Designing a nanobody against a putative quinol monooxygenase from Aeromonas

The target is a putative quinol monooxygenase from Aeromonas, with the sequence: MTDYERAIQMKIYCVAQYLPKKGCEERLFNALKSLEEGSCQEPGCIQYVTTKRVASPFAEGGGLPIVMNEIWASIDDFEYHCQTKPIKAFFENECLSQNGSVESWDVSIFEGE

The starting nanobody, numbered sequentially rather than by an antibody scheme, is: QVQLQESGGGLVQAGGSLRLSCAASGRIFDIYLMGWFRQAPGKEREFVAAVRWRVGITYNADSVKGRFTISRDNAKNTVSLQMNSLKPEDTAVYYCAAIERGGGSYLLDYYWGQGTQVTVSS

Co-folded model of the target and the binder:
């Protein structure tokens, strides 16, 4: 990658939404929260913040109640993150395991400055 | 619509091996994951192994790590499960599954095969 190409590389904004199984809201939030420190230390991680949806008359949209808000310096940094052991383990233990806390998930990424 | 066709089940002695196969057809462009779940008599269906369809990253339940290997064949739109060091506890109906995101929804849709019996005798 040339210096010019790297200079114009867009950030990746990731909205990773999770629907917890009934009664698993706190467990899921804590599992996601536990990923923050390690993820924030990865090269290219600009933001990695676990949040809960809140109500407002100005917030009329849908979505899932728990969201990991991520910003990566590049698509390559995002894709590397997705393949790390902690992220694979989270997916295995919480999303795919029958004893996991996640009912459904949706991961979307957007580019911007 | 995804259609799933399973094969490869059977009876095997403990310590033996089996290879399950699942062919996907129809609208396969929407698949996030394909994989295997199993259900033993009197138990809930449980996750076994899955592969990210487009990128090839694999996931395995702790109970089968080191013994089962999931793989995909891009040319044939199939996923396979190589099951080694089989134990009587692995006896179950094994279901191929495809997971995709439903149109206009944040919820996931699961599609299931018919199931194939795996029986491991002691």
């Amino acid at each position: 990658m040339t210096d010019y190409e790297r200079a114009i590389q867009m950030k990746i904004y990731c909205v990773a939404q999770y629907l917890p199984k009934k009664g698993c809201e706190e467990r899921l939030f804590n599992a996601l929260k536990s990923l923050e420190e390690g993820s924030c230390q990865e090269p290219g991680c600009i933001q990695y913040v676990t949040t809960k949806r809140v109500a407002s008359p100005f917030a009329e949209g849908g979505g899932l109640p728990i969201v990991m808000n991520e910003i990566w310096a590049s698509i390559d940094d995002f894709e590397y993150h997705c393949q790390t052991k902690p992220i694979k383990a989270f997916f295995e233990n919480e999303c795919l395991s029958q004893n996991g806390s996640v009912e459904s998930w949706d991961v979307s990424i957007f580019e911007g400055e | 619509q995804v259609q799933l066709q399973e094969s490869g089940g059977g009876l095997v002695q403990a310590g033996g091996s089996l290879r399950l196969s699942c062919a996907a057809s129809g609208r396969i462009f929407d698949i996030y994951l394909m994989g295997w779940f199993r259900q033993a008599p009197g138990k809930e269906r449980e996750f076994v192994a899955a592969v990210r369809w487009r990128v090839g990253i694999t996931y395995n339940a702790d109970s089968v790590k080191g013994r089962f290997t999931i793989s995909r064949d891009n040319a044939k739109n199939t996923v396979s499960l190589q099951m080694n060091s089989l134990k009587p506890e692995d006896t179950a109906v094994y279901y191929c599954a495809a997971i995709e995101r439903g149109g206009g929804s944040y919820l996931l849709d699961y599609y299931w095969g018919q199931g194939t019996q795996v029986t491991v005798s002691s």

All structures and effects on binding here are computed, so they are plausible guesses rather than measurements.

1. Binder Y106, in CDR3, rests against target Q17, G63, L64 and D106 and makes a backbone hydrogen bond to target S104. What does the substitution Y106L do? Result: It outperforms the starting design in silico and becomes the parent, the design on which the next step builds. Leucine keeps the contacts with target G63, L64 and D106 but gives up Q17 and the hydrogen bond. A compact hydrophobic side chain may suit this patch better than a large ring.

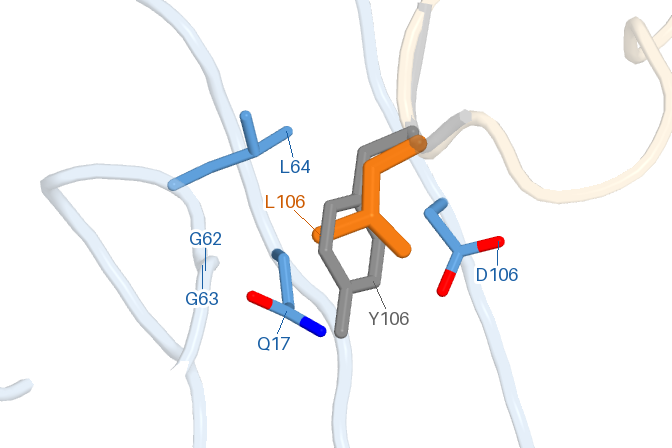
Y106L, with the old side chain in gray, the new one in orange, and target Q17, G62, G63, L64 and D106 in blue. These views use one predicted model apiece and draw its polar contacts as dashes; the text goes by what most predictions agree on, which may be fewer bonds.

2. Binder V55, in CDR2, has no consistent contact with the target. Does V55S matter? Result: It is predicted to weaken binding greatly, and the parent stays. The variant has no reliable placement on the target. Direct contacts do not explain this, though valine may support the shape of CDR2.

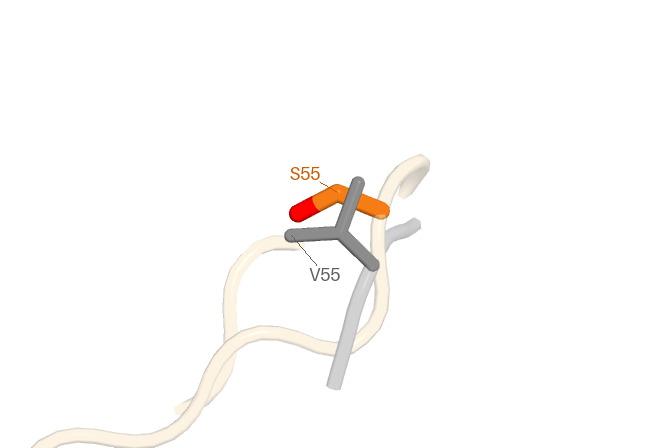
V55S, with no target residue near enough to draw.

3. Binder L107, in CDR3, grazes target L19, L64 and S104. How does the larger ring of L107F fare? Result: It underperforms the parent in silico and is dropped. Phenylalanine settles against target L19 but leaves L64 and S104, while binder L106 gains a backbone hydrogen bond to target S104. These gains bring no overall benefit, perhaps because a rigid ring fits the site less well than leucine.

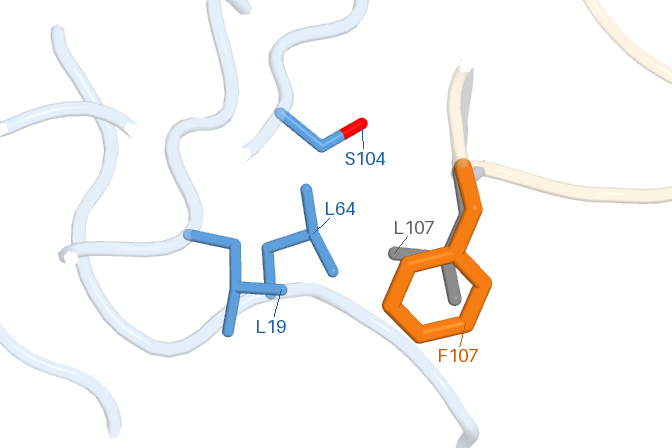
L107F with target L19, L64 and S104.

4. Binder I57, in CDR2, lies against Q83 and K88 in a helical part of the target. What follows from I57P? Result: It is expected to hurt badly, so isoleucine stays. The prediction no longer settles on a dependable complex. Proline restricts the backbone and lacks an amide hydrogen, so it may distort the stretch of CDR2 that meets the target.

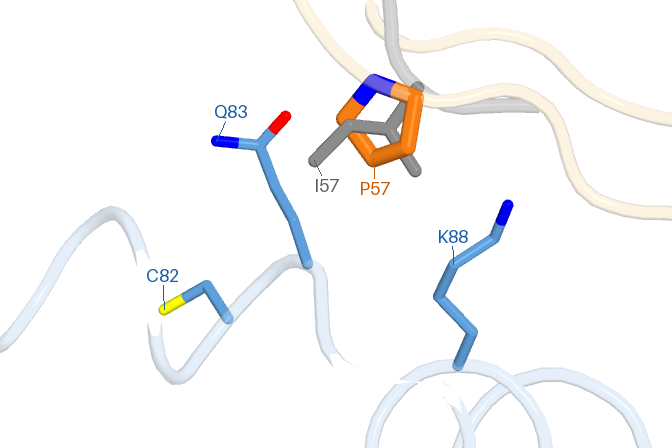
I57P with target C82, Q83 and K88.

5. Binder R52, also in CDR2, makes no lasting contact with the target. What happens when R52A removes its long, positive side chain? Result: The substitution is predicted to strengthen binding and is carried forward. Alanine does not engage the target either, and binder D62 now sits near target E92, a normally unfavorable pairing of like charges. The contacts therefore do not explain the gain, which may arise within the nanobody's own loops.

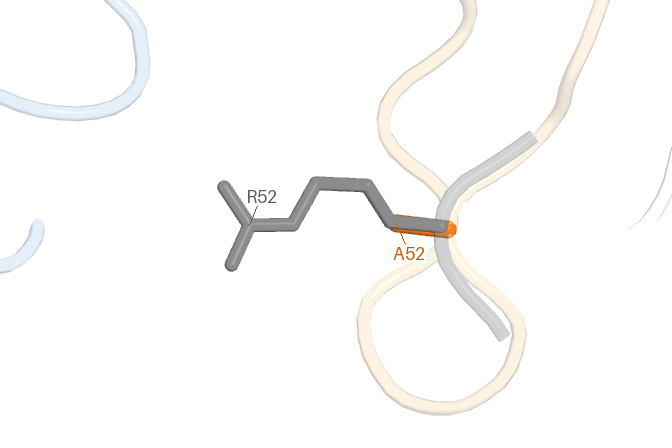
R52A, with no target residue close enough to show.

6. In CDR3, binder L106 lies against target G63, L64 and D106, while binder L108 leans on target W105 and makes a backbone hydrogen bond to target S104. What do L106I and L108F do together? Result: The pair underperforms in silico, and both leucines stay. Binder I106 keeps the same neighbors and adds a backbone hydrogen bond to target S104. Binder F108 touches target S104 and W105 but loses its own backbone bond, and binder Y32 gains a hydrogen bond to target W105. The lost bond may matter, but neither substitution can be blamed alone.

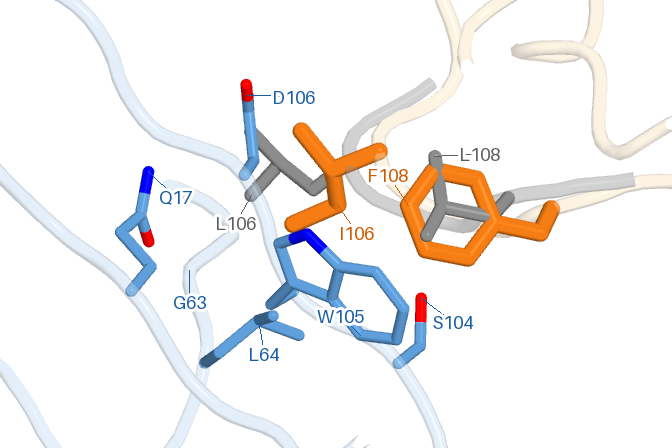
L106I and L108F with target Q17, G63, L64, S104, W105 and D106.

7. Binder L107 brushes target L19, L64 and S104. What if L107D puts a negative charge there? Result: Predicted binding weakens sharply, and the parent is kept. Aspartate retains only a light touch on target S104. Binder L108 loses its backbone hydrogen bond to that serine, although binder Y32 gains a hydrogen bond to target W105. A carboxylate is probably a poor neighbor for the target's leucines and may unsettle the adjoining backbone.

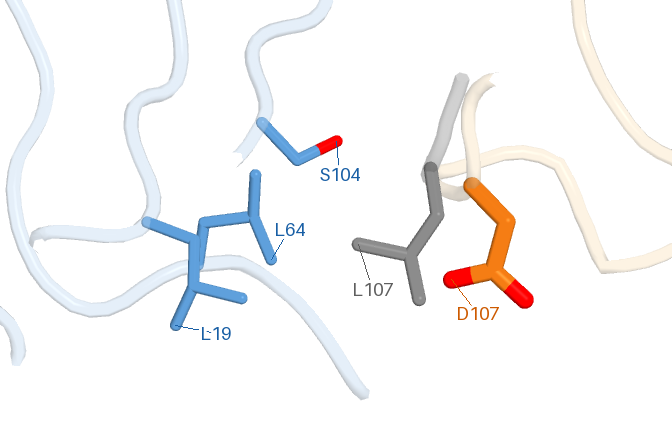
L107D with target L19, L64 and S104.

8. Binder L106 covers target G63, L64 and D106. How does L106N, similar in size but polar, compare? Result: It is expected to hurt and is set aside. Asparagine holds no consistent contact with the target, which suggests that this patch needs nonpolar surface and that matching the size is not enough.

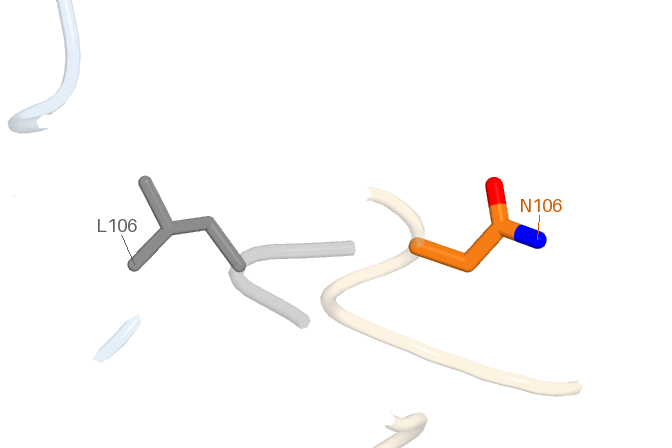
L106N, with the old binder laid onto the new pose and no target residue near enough to draw.

9. Binder Y110, in CDR3, only skims target C95 and W105. What is the effect of Y110L? Result: The variant underperforms by a wide margin in silico, so tyrosine stays. Leucine makes no lasting target contact, while binder Y32 gains a hydrogen bond to target W105. The loss of such light contacts hardly explains so large an effect, and the ring may also brace CDR3.

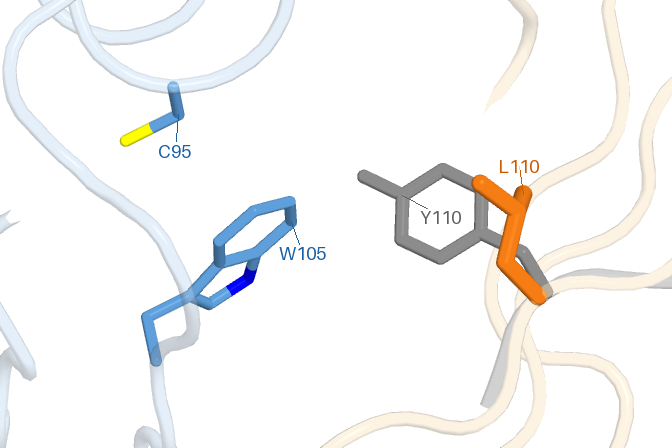
Y110L with target C95 and W105.

10. Binder Y59, in CDR2, nestles against the helical target residues K88, F91, E92 and L96. What does the small amide of Y59N do there? Result: It is predicted to weaken binding severely and is discarded. No trustworthy arrangement of the complex emerges. Asparagine is probably too short and polar to cover the surface that the ring covers.

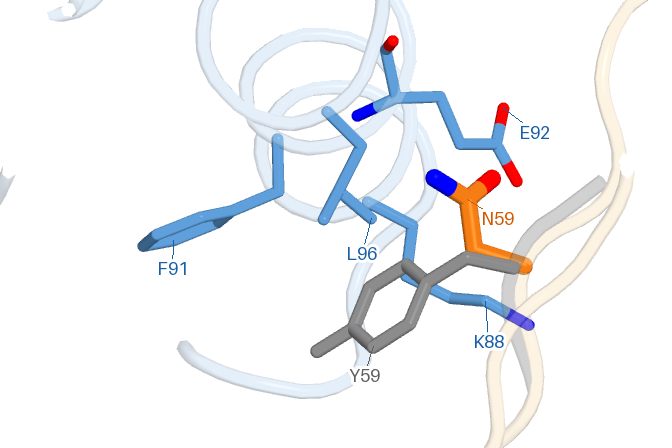
Y59N, laid onto the earlier design's pose, with target K88, F91, E92 and L96.

11. What about Y59W, which offers a larger aromatic side chain to the same target K88, F91, E92 and L96? Result: This too is expected to hurt greatly, and the parent stands. The nanobody's position on the target is again uncertain. Being aromatic seems insufficient, as tryptophan may be too bulky and lacks tyrosine's hydroxyl.

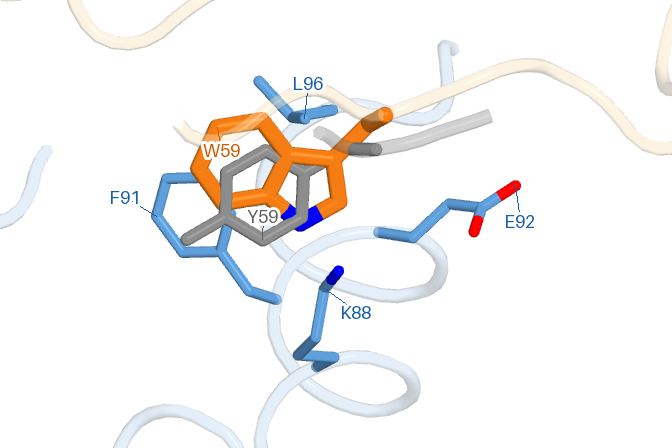
Y59W with target K88, F91, E92 and L96.

12. Binder Y59 has the nonpolar target F91 and L96 among its partners. How does Y59V, small and hydrophobic, fare? Result: It underperforms heavily in silico, and tyrosine is retained. Once more there is no reliable pose to inspect. Taken together, the substitutions here suggest that the site depends on tyrosine's particular size and shape.

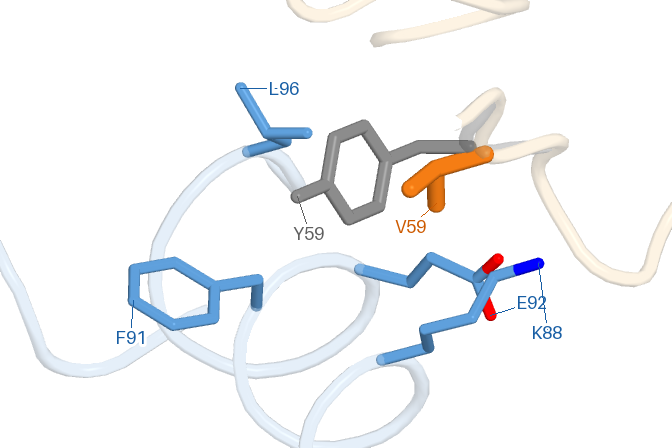
Y59V, laid onto the earlier design's pose, with target K88, F91, E92 and L96.

13. In CDR1, binder I28 has no regular target contact, while binder L33 rests on target W105. What comes of combining I28T and L33I? Result: The pair is expected to help, and this variant becomes the parent. Binder T28 stays off the target, I33 still rests on target W105, and binder Y32 gains a hydrogen bond to that tryptophan. Isoleucine may fit better, or threonine may favor a useful loop shape, but their effects cannot be separated. The Y32 bond also appears in steps 6, 7 and 9, so it does not guarantee a gain.

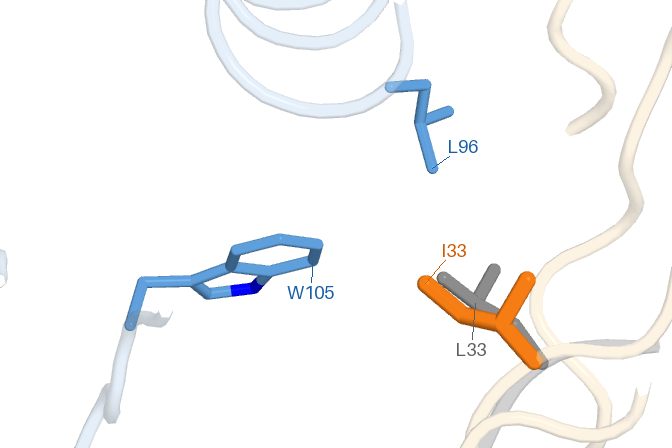
L33I with target L96 and W105.

14. Binder I33 now sits against target W105. What happens when I33V shortens it by one carbon? Result: Binding is predicted to weaken, so isoleucine stays. Valine only just reaches the tryptophan, which suggests that the extra length is needed for close contact.

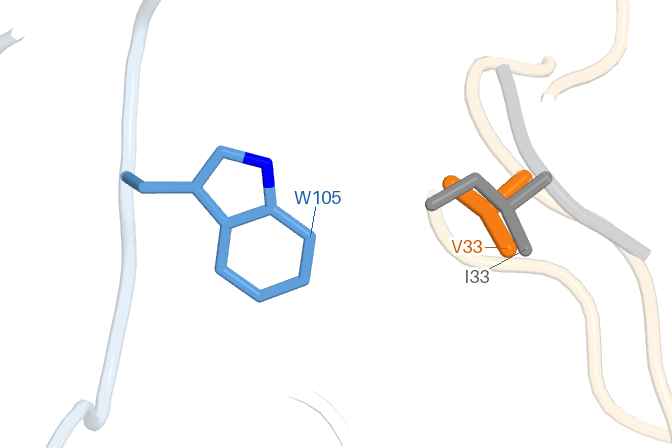
I33V with target W105.

15. Binder I33 meets target W105, and binder L106 meets target G63, L64 and D106. What if I33V comes together with L106F? Result: The combination underperforms the parent in silico and is not kept. Binder V33 has no stable target contact, while F106 keeps leucine's partners and adds target Q17. Since I33V is unfavorable alone, phenylalanine cannot be assigned the blame, but its broader contact does not rescue the design.

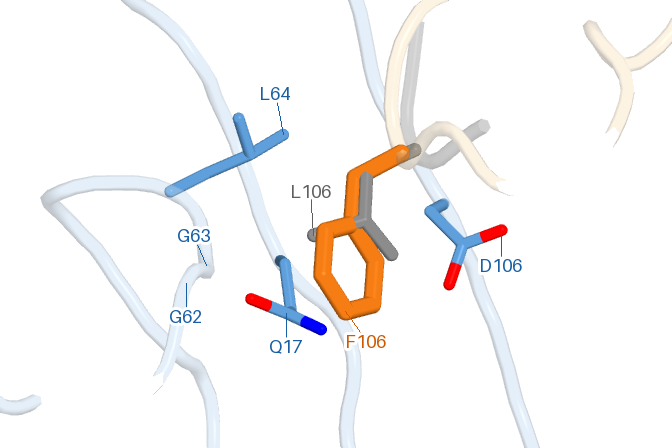
L106F with target Q17, G62, G63, L64 and D106.

16. Binder L107 still lightly touches target L19, L64 and S104. How does L107D behave now that the parent carries T28 and I33? Result: It is expected to hurt, though by a smaller margin than in step 7, and leucine stays. Aspartate again only grazes target S104. Binder F47 gains contact with target E92, and binder E46 loses contact with target Q98. The backbone hydrogen bond to target S104 passes from binder L108 to binder L106. As before, a charge beside the target's leucines probably shifts the loop.

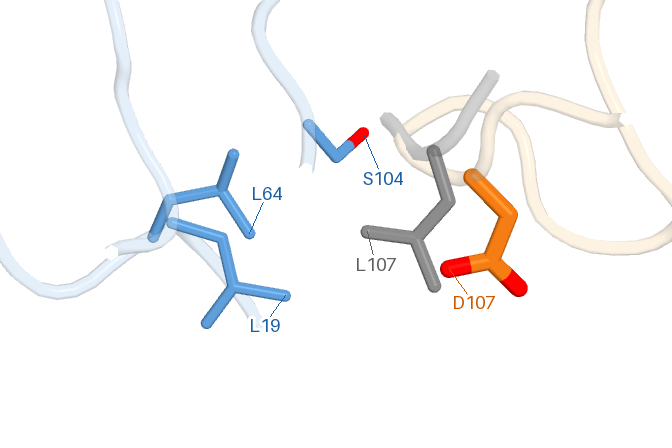
L107D with target L19, L64 and S104.

The best design overall comes from step 13. It carries I28T, L33I, R52A and Y106L, far outperforms the starting nanobody in silico, and has a confidently predicted interface.

Its sequence is: QVQLQESGGGLVQAGGSLRLSCAASGRTFDIYIMGWFRQAPGKEREFVAAVAWRVGITYNADSVKGRFTISRDNAKNTVSLQMNSLKPEDTAVYYCAAIERGGGSLLLDYYWGQGTQVTVSS

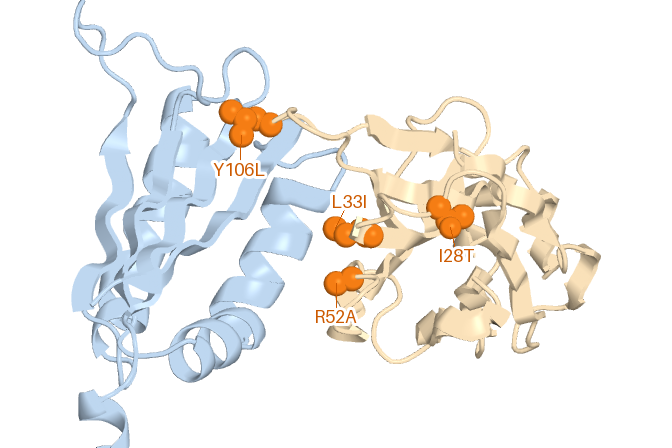
The whole final complex, with the target in pale blue, the binder in pale orange and the side chains that differ from the start as orange spheres.

On the target's helical surface, the predictions favor keeping binder Y59 against target K88, F91, E92 and L96, and binder I57 against target Q83 and K88. Around them, binder T58 and N60 make backbone hydrogen bonds to target K88 and E92 respectively, binder K65 forms a salt bridge with target E92, and binder E46 and F47 together cover target L96 to Q98. These supporting positions are untested by substitution.

On the target's strands and the nearby loop, the predictions favor medium-sized aliphatic side chains. Binder L106 covers target G63, L64 and D106, binder L107 lies near target L19, and binder I33 and L108 meet target W105. Polar contacts complete this patch: binder L108 makes a backbone hydrogen bond to target S104, binder Y32 hydrogen bonds to target W105, and binder R101 forms a salt bridge with target D106.

In the binder, the predictions argue against replacing Y59, putting proline at 57, shortening I33, or placing asparagine at 106 or aspartate or phenylalanine at 107. They also favor keeping V55 and Y110 and having alanine rather than arginine at 52, so a residue with little or no target contact should not be assumed unimportant.